Scientist: The target is a STAS-like domain-containing protein from Burkholderiaceae: MKRLVFAPEYTDLASRRLAADLRVDVAKALVDGHFVSIDLRRVESVSESYADELFGILAIGLGLEEFVKRVAILHANGHVLRVIAQALKDRLEEGDAVAARSQIQSLVAAKHASNRRLAHC

The starting minibinder is: SPEELMERLLEGARKGKLDLSDYADELKKMDKVEQYVFLTELANKIAEEFGLSEEELIEVTKPFSGFYFALNSN

Here is the predicted structure of the unmutated complex.
Amino acid sequence: MKRLVFAPEYTDLASRRLAADLRVDVAKALVDGHFVSIDLRRVESVSESYADELFGILAIGLGLEEFVKRVAILHANGHVLRVIAQALKDRLEEGDAVAARSQIQSLVAAKHASNRRLAHC
Amino acid sequence: SPEELMERLLEGARKGKLDLSDYADELKKMDKVEQYVFLTELANKIAEEFGLSEEELIEVTKPFSGFYFALNSN
């Protein structure tokens, strides 16, 4: 088991294309069985699109449990961490919303059937 | 609040008494993403405050990941 470190050199991470390039390298390391550290000490800001492309897509592809286990975010400032958190939430809430929509449809169907039975009383 | 919880945990670390299990109920009020980000920030703040090396910071993240899974395995 090895840990590979990726340290973006730009202070402002805004290019979705560069985020995707880095995500490919990170994903390759994860497929090879490695743990990954993403060192953000040089980073002062991250755009929403960069955070989504690198962290959001990576997390939904791995699942949050595997992401937490194998990906460490190092030296990120509080602002950058909040942007990353929002990207993770947005992707995971999208998955949760799909599951909840299916459960709500089932619950509504059951409630309509129950209401028809009550109406015969 | 998360900010108050962070300061309490950092104060515990300064006294050498950091035990995340004492705060499990407050951490469970956060969703899974908020828990991960909170623990990530805590590890980074500990590393900054105590001057931890890269290797020491990585070693701190391991027990935090273990605690995260313990919170979410129930």

Where do they meet?

Colleague: The binder's third and fourth helices lie against target helices bearing Leu64, Val68, Leu81 and Lys89, a strand bearing Ile73 and Leu74, and nearby loops. All structures and outcomes here are computed, with no experimental backing.

Scientist: Does a variant with E34R, V37A and I58L bind more tightly or more loosely than the start?

Colleague: More loosely, by prediction, with no reliable pose. Originally, binder Glu34 forms a salt bridge with target Lys89, while Val37 and Ile58 touch target Ala85 and Arg3 respectively. Arginine might repel Lys89 and alanine offers less surface, but no single edit can be blamed.

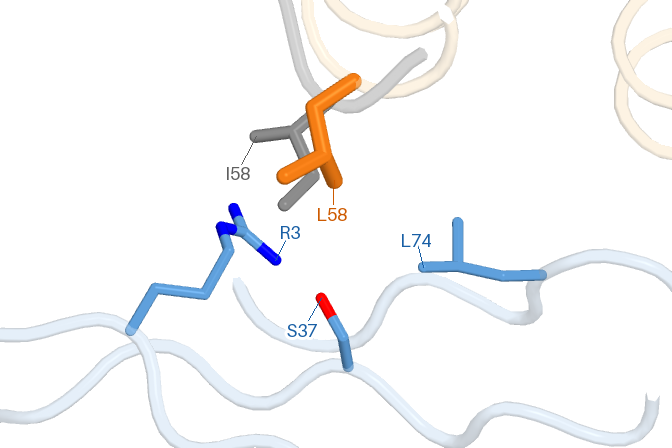
I58L near target Arg3, Ser37 and Leu74, with the old side chain gray, the new one orange and target residues blue. Only one of the repeated predictions is pictured each time, with dashes for its possible hydrogen bonds; the text counts only contacts that most of the models share.

Scientist: Is binding preserved with E41D?

Colleague: Essentially preserved, the prediction says. The shorter acid still rests against target Leu81 from the third helix. The start remains the running best.

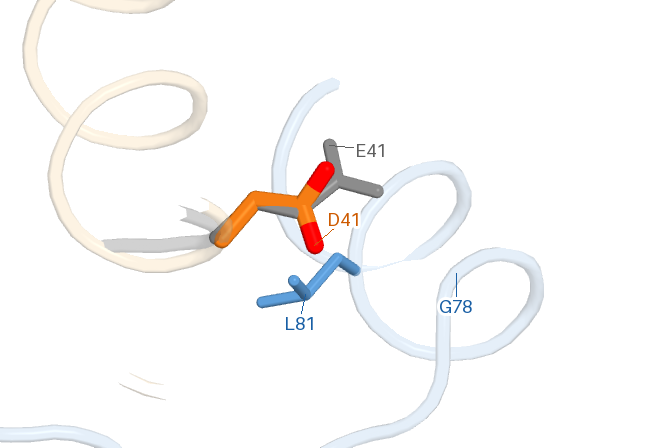
E41D with target Gly78 and Leu81.

Scientist: What happens when the binder carries V33T?

Colleague: Predicted binding deteriorates. Binder Val33 nestles among target Ala85, Leu88 and Lys89, whereas the variant cannot be placed with confidence. Threonine has nearly valine's shape, so the likely cost is putting a hydroxyl in greasy surroundings.

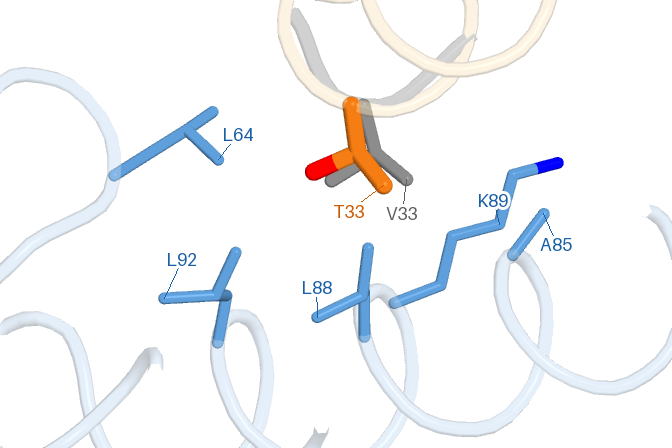
V33T with target Leu64, Ala85, Leu88, Lys89 and Leu92.

Scientist: Which way would E34P move binding?

Colleague: Downward, as modelled, and the pose becomes uncertain. Proline cannot make glutamate's salt bridge to target Lys89, and it lacks a backbone NH, which may disturb the third helix.

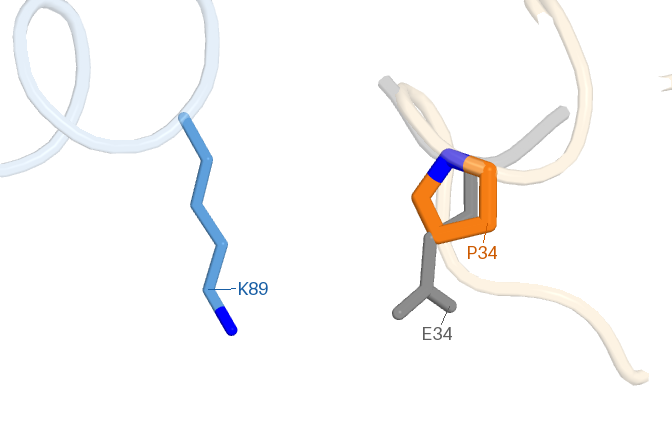
E34P with target Lys89.

Scientist: What does E34D do to the strength of the complex?

Colleague: Nothing notable is predicted. Aspartate keeps the salt bridge to target Lys89 but loses the packing against it, while binder Val37 picks up target Leu81. Charge seems to matter more here than length. The start still stands.

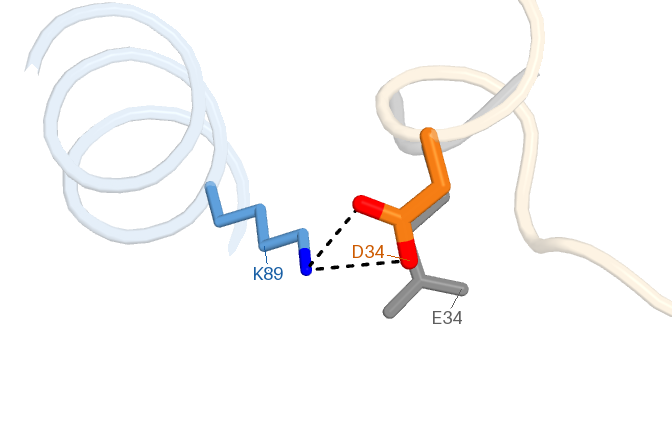
E34D with target Lys89.

Scientist: Where does E54D stand relative to the running best?

Colleague: Far ahead in predicted binding, so it is carried forward. In the fourth helix, binder Glu54 pairs with target Arg41, close to the like charge of target Asp39. Aspartate retains both relationships and adds a hydrogen bond to target His75, and binder Val37 reaches target Leu81. The shorter side chain plausibly positions its carboxylate to serve two partners.

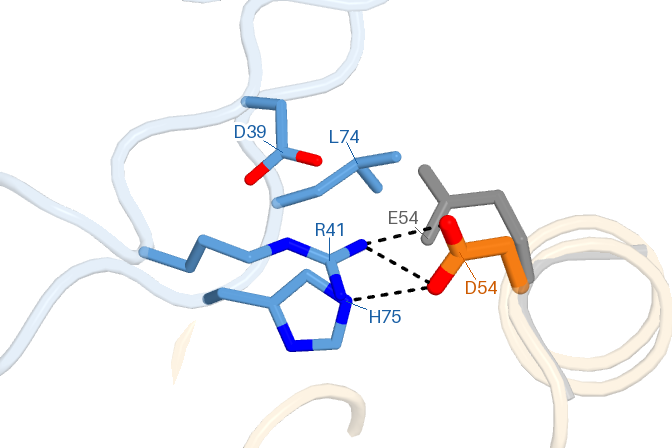
E54D with target Asp39, Arg41, Leu74 and His75.

Scientist: Does adding Y68W make binding tighter or looser?

Colleague: Tighter, in the model, making this the running best. Binder Tyr68 touches only target Val68, while tryptophan also covers target Leu64 and Glu65, probably burying more surface with its larger ring. Binder Lys32 regains a contact with target Leu64, and binder Ser65 hydrogen-bonds to the backbone of target Val68, though binder Phe69 loses touch with that valine.

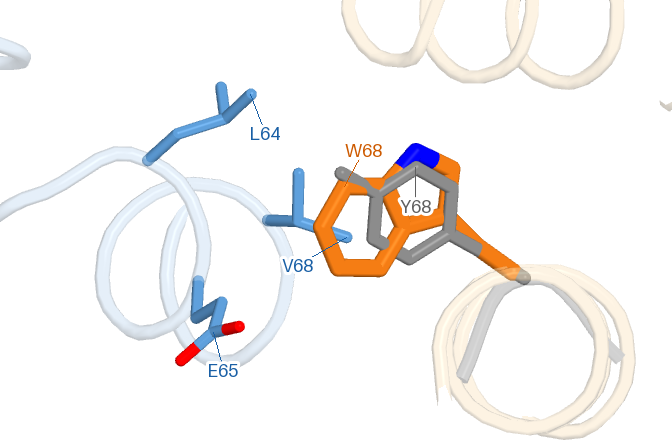
Y68W with target Leu64, Glu65 and Val68.

Scientist: Does binding survive K17E?

Colleague: Yes, it is expected to be about the same. Neither lysine nor glutamate makes lasting contact with the target from this binder loop. The edit is not kept.

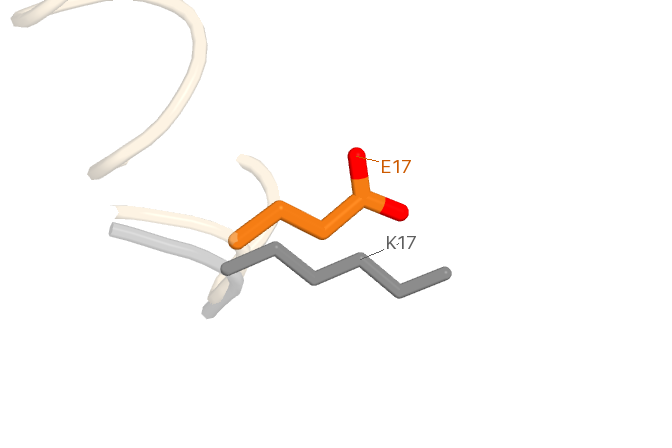
K17E, with no target residue close enough to draw.

Scientist: What becomes of binding with Y36E?

Colleague: It deteriorates sharply in the prediction. Binder Tyr36, in the third helix, lies against target Phe67, Val68 and Ile73 and hydrogen-bonds to the backbone of target Val71. Glutamate keeps only the Val68 contact. It presumably leaves this hydrophobic patch underfilled and brings in a charge that is costly to bury.

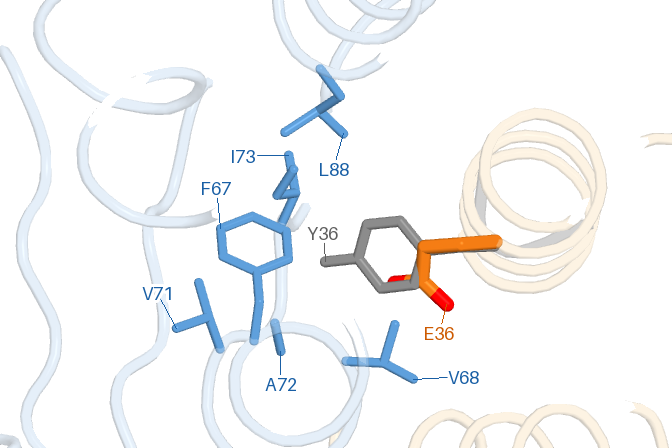
Y36E with target Phe67, Val68, Val71, Ala72, Ile73 and Leu88.

Scientist: In what direction, if any, would F50Q, K62E and S65T move binding?

Colleague: Upward, by prediction, and all three join the running best. Binder positions 50 and 62 have no persistent target contact before or after. At position 65, serine's hydrogen bond to the backbone of target Val68 gives way to threonine packing against that residue. The extra methyl may help, but the edits come together, so none can take the credit.

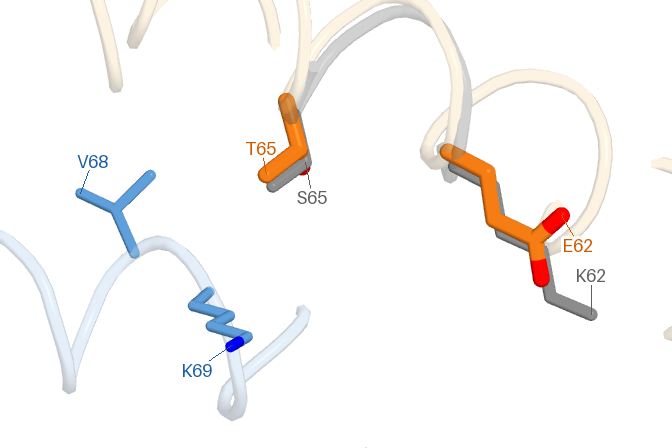
S65T and K62E with target Val68 and Lys69.

Scientist: What do L27I, E41D and T61A do to the complex?

Colleague: Its computed strength hardly changes, and they are left behind. Binder positions 27 and 61 do not steadily engage the target in either form. Asp41 touches target Leu81 as glutamate does, although binder Thr40 loses its contact there.

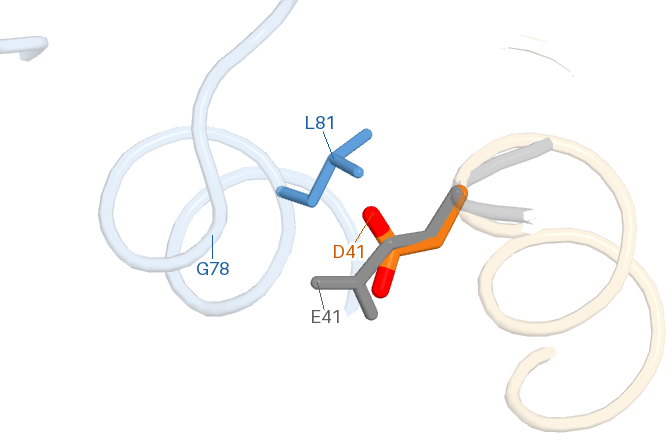
E41D with target Gly78 and Leu81.

Scientist: Where does a variant with E34M, Y36L and N44R stand?

Colleague: Far behind the running best in predicted binding, with no trustworthy pose. It gives up the acid facing target Lys89, the ring against target Phe67, Val68 and Ile73, and binder Asn44, which touches target Leu74 and hydrogen-bonds to the backbone of target His75. Any of these losses could contribute.

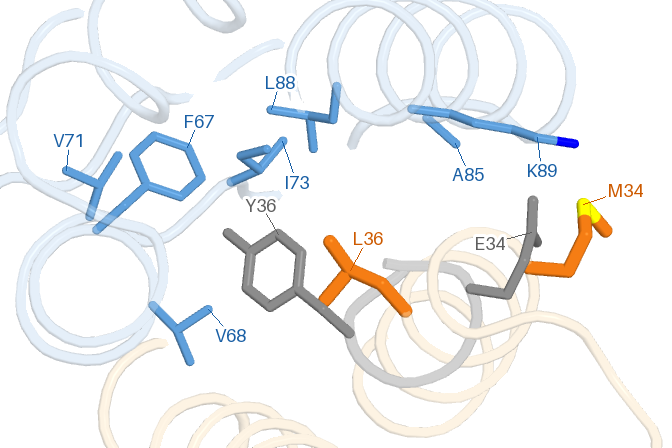
Y36L and E34M with target Phe67, Val68, Val71, Ile73, Ala85, Leu88 and Lys89.

Scientist: Is binding tighter or looser with E48K?

Colleague: Neither; it is predicted to be about the same. This third-helix position has no stable target contact with either charge. The running best stays.

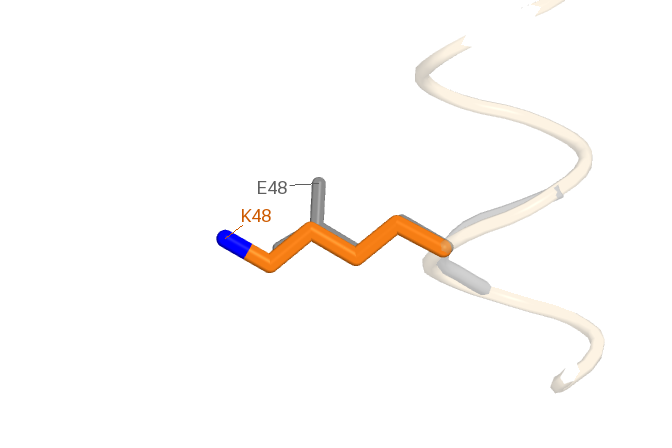
E48K, with no target residue near enough to show.

Scientist: Is binding preserved with F69L?

Colleague: Yes, essentially, as modelled. Like phenylalanine, leucine leans on target Glu65 and Lys69 from the fourth helix, so an aromatic ring seems dispensable. With no gain, binder Phe69 stays.

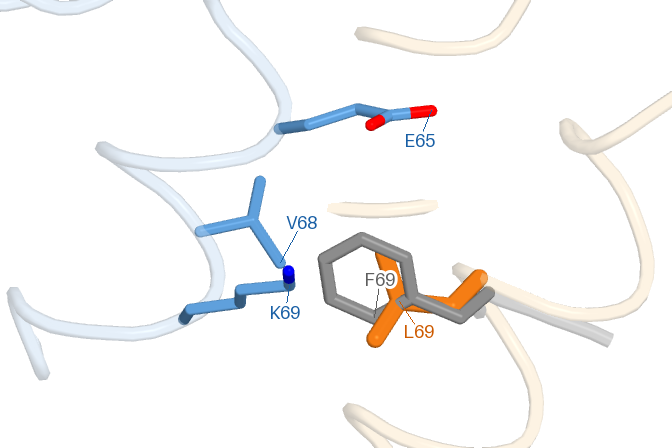
F69L with target Glu65, Val68 and Lys69.

Scientist: What happens with E34D on the present running best?

Colleague: Predicted binding stays level. Aspartate again holds the salt bridge to target Lys89 without glutamate's packing, suggesting that either acid serves. Binder Glu34 is retained.

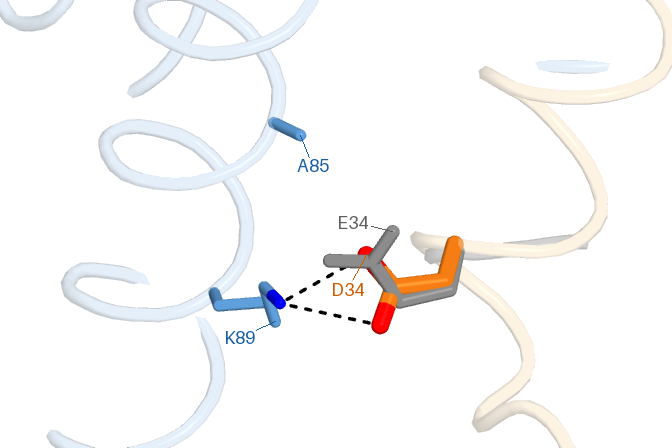
E34D with target Ala85 and Lys89.

Scientist: Which way would N44F, I58D and F69N move binding?

Colleague: Steeply downward, in the prediction, with no dependable pose to inspect. Phenylalanine lacks the amide that binder Asn44 offers the backbone of target His75. Polar side chains also replace binder Ile58, which touches target Arg3 and Leu74, and binder Phe69, which touches target Glu65 and Lys69. Lost hydrogen bonding and lost packing may both matter, but cannot be separated.

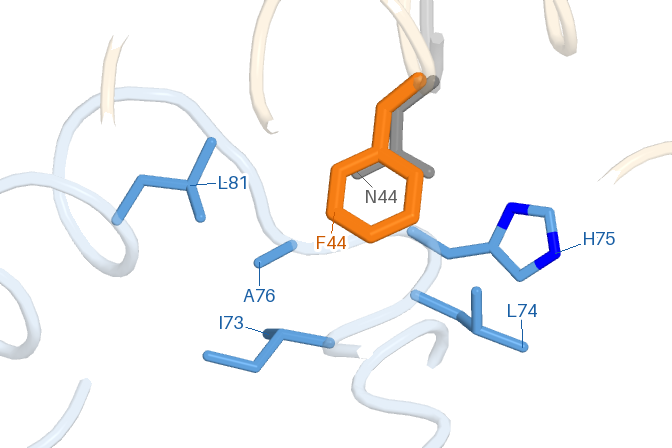
N44F with target Ile73, Leu74, His75, Ala76 and Leu81.

Scientist: Which design is best overall?

Colleague: The one carrying E54D, Y68W, F50Q, K62E and S65T. Its modelled interface is confident, and it is predicted to bind far better than the start: SPEELMERLLEGARKGKLDLSDYADELKKMDKVEQYVFLTELANKIAEEQGLSDEELIEVTEPFTGFWFALNSN

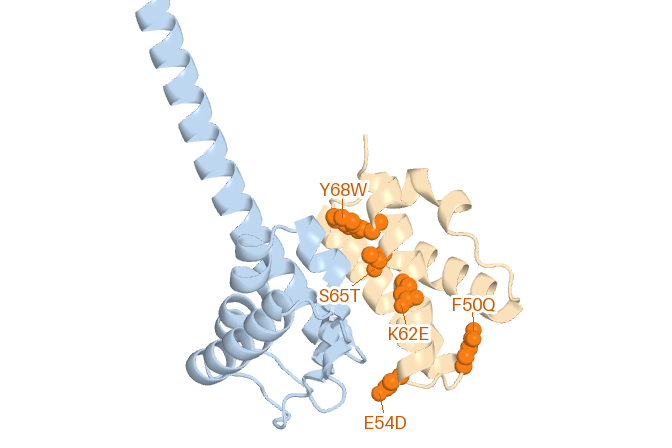
The final complex, with the target pale blue, the binder pale orange and side chains that differ from the start as orange spheres.

Scientist: What does this target want from a binder?

Colleague: In the binder's third helix, the predictions favor a nonpolar Val33 against target Ala85 and Leu88, an acid at 34 for target Lys89, and Tyr36 covering the patch around target Phe67 and Ile73 while bonding to the backbone. In the fourth, they favor the short Asp54 between target Arg41 and His75, and the broad ring of Trp68 over target Leu64, Glu65 and Val68.

Binder Val37, Asn44, Ile58 and Thr65 also sit in the modelled interface, though their individual worth is not isolated. Binder position 41 accepts either acid, 69 accepts leucine or phenylalanine, and 17 and 48 tolerate charge reversal. The predictions argue against a hydroxyl at 33, proline at 34, glutamate at 36, and stripping away several interface hydrogen bonds and hydrophobic contacts at once.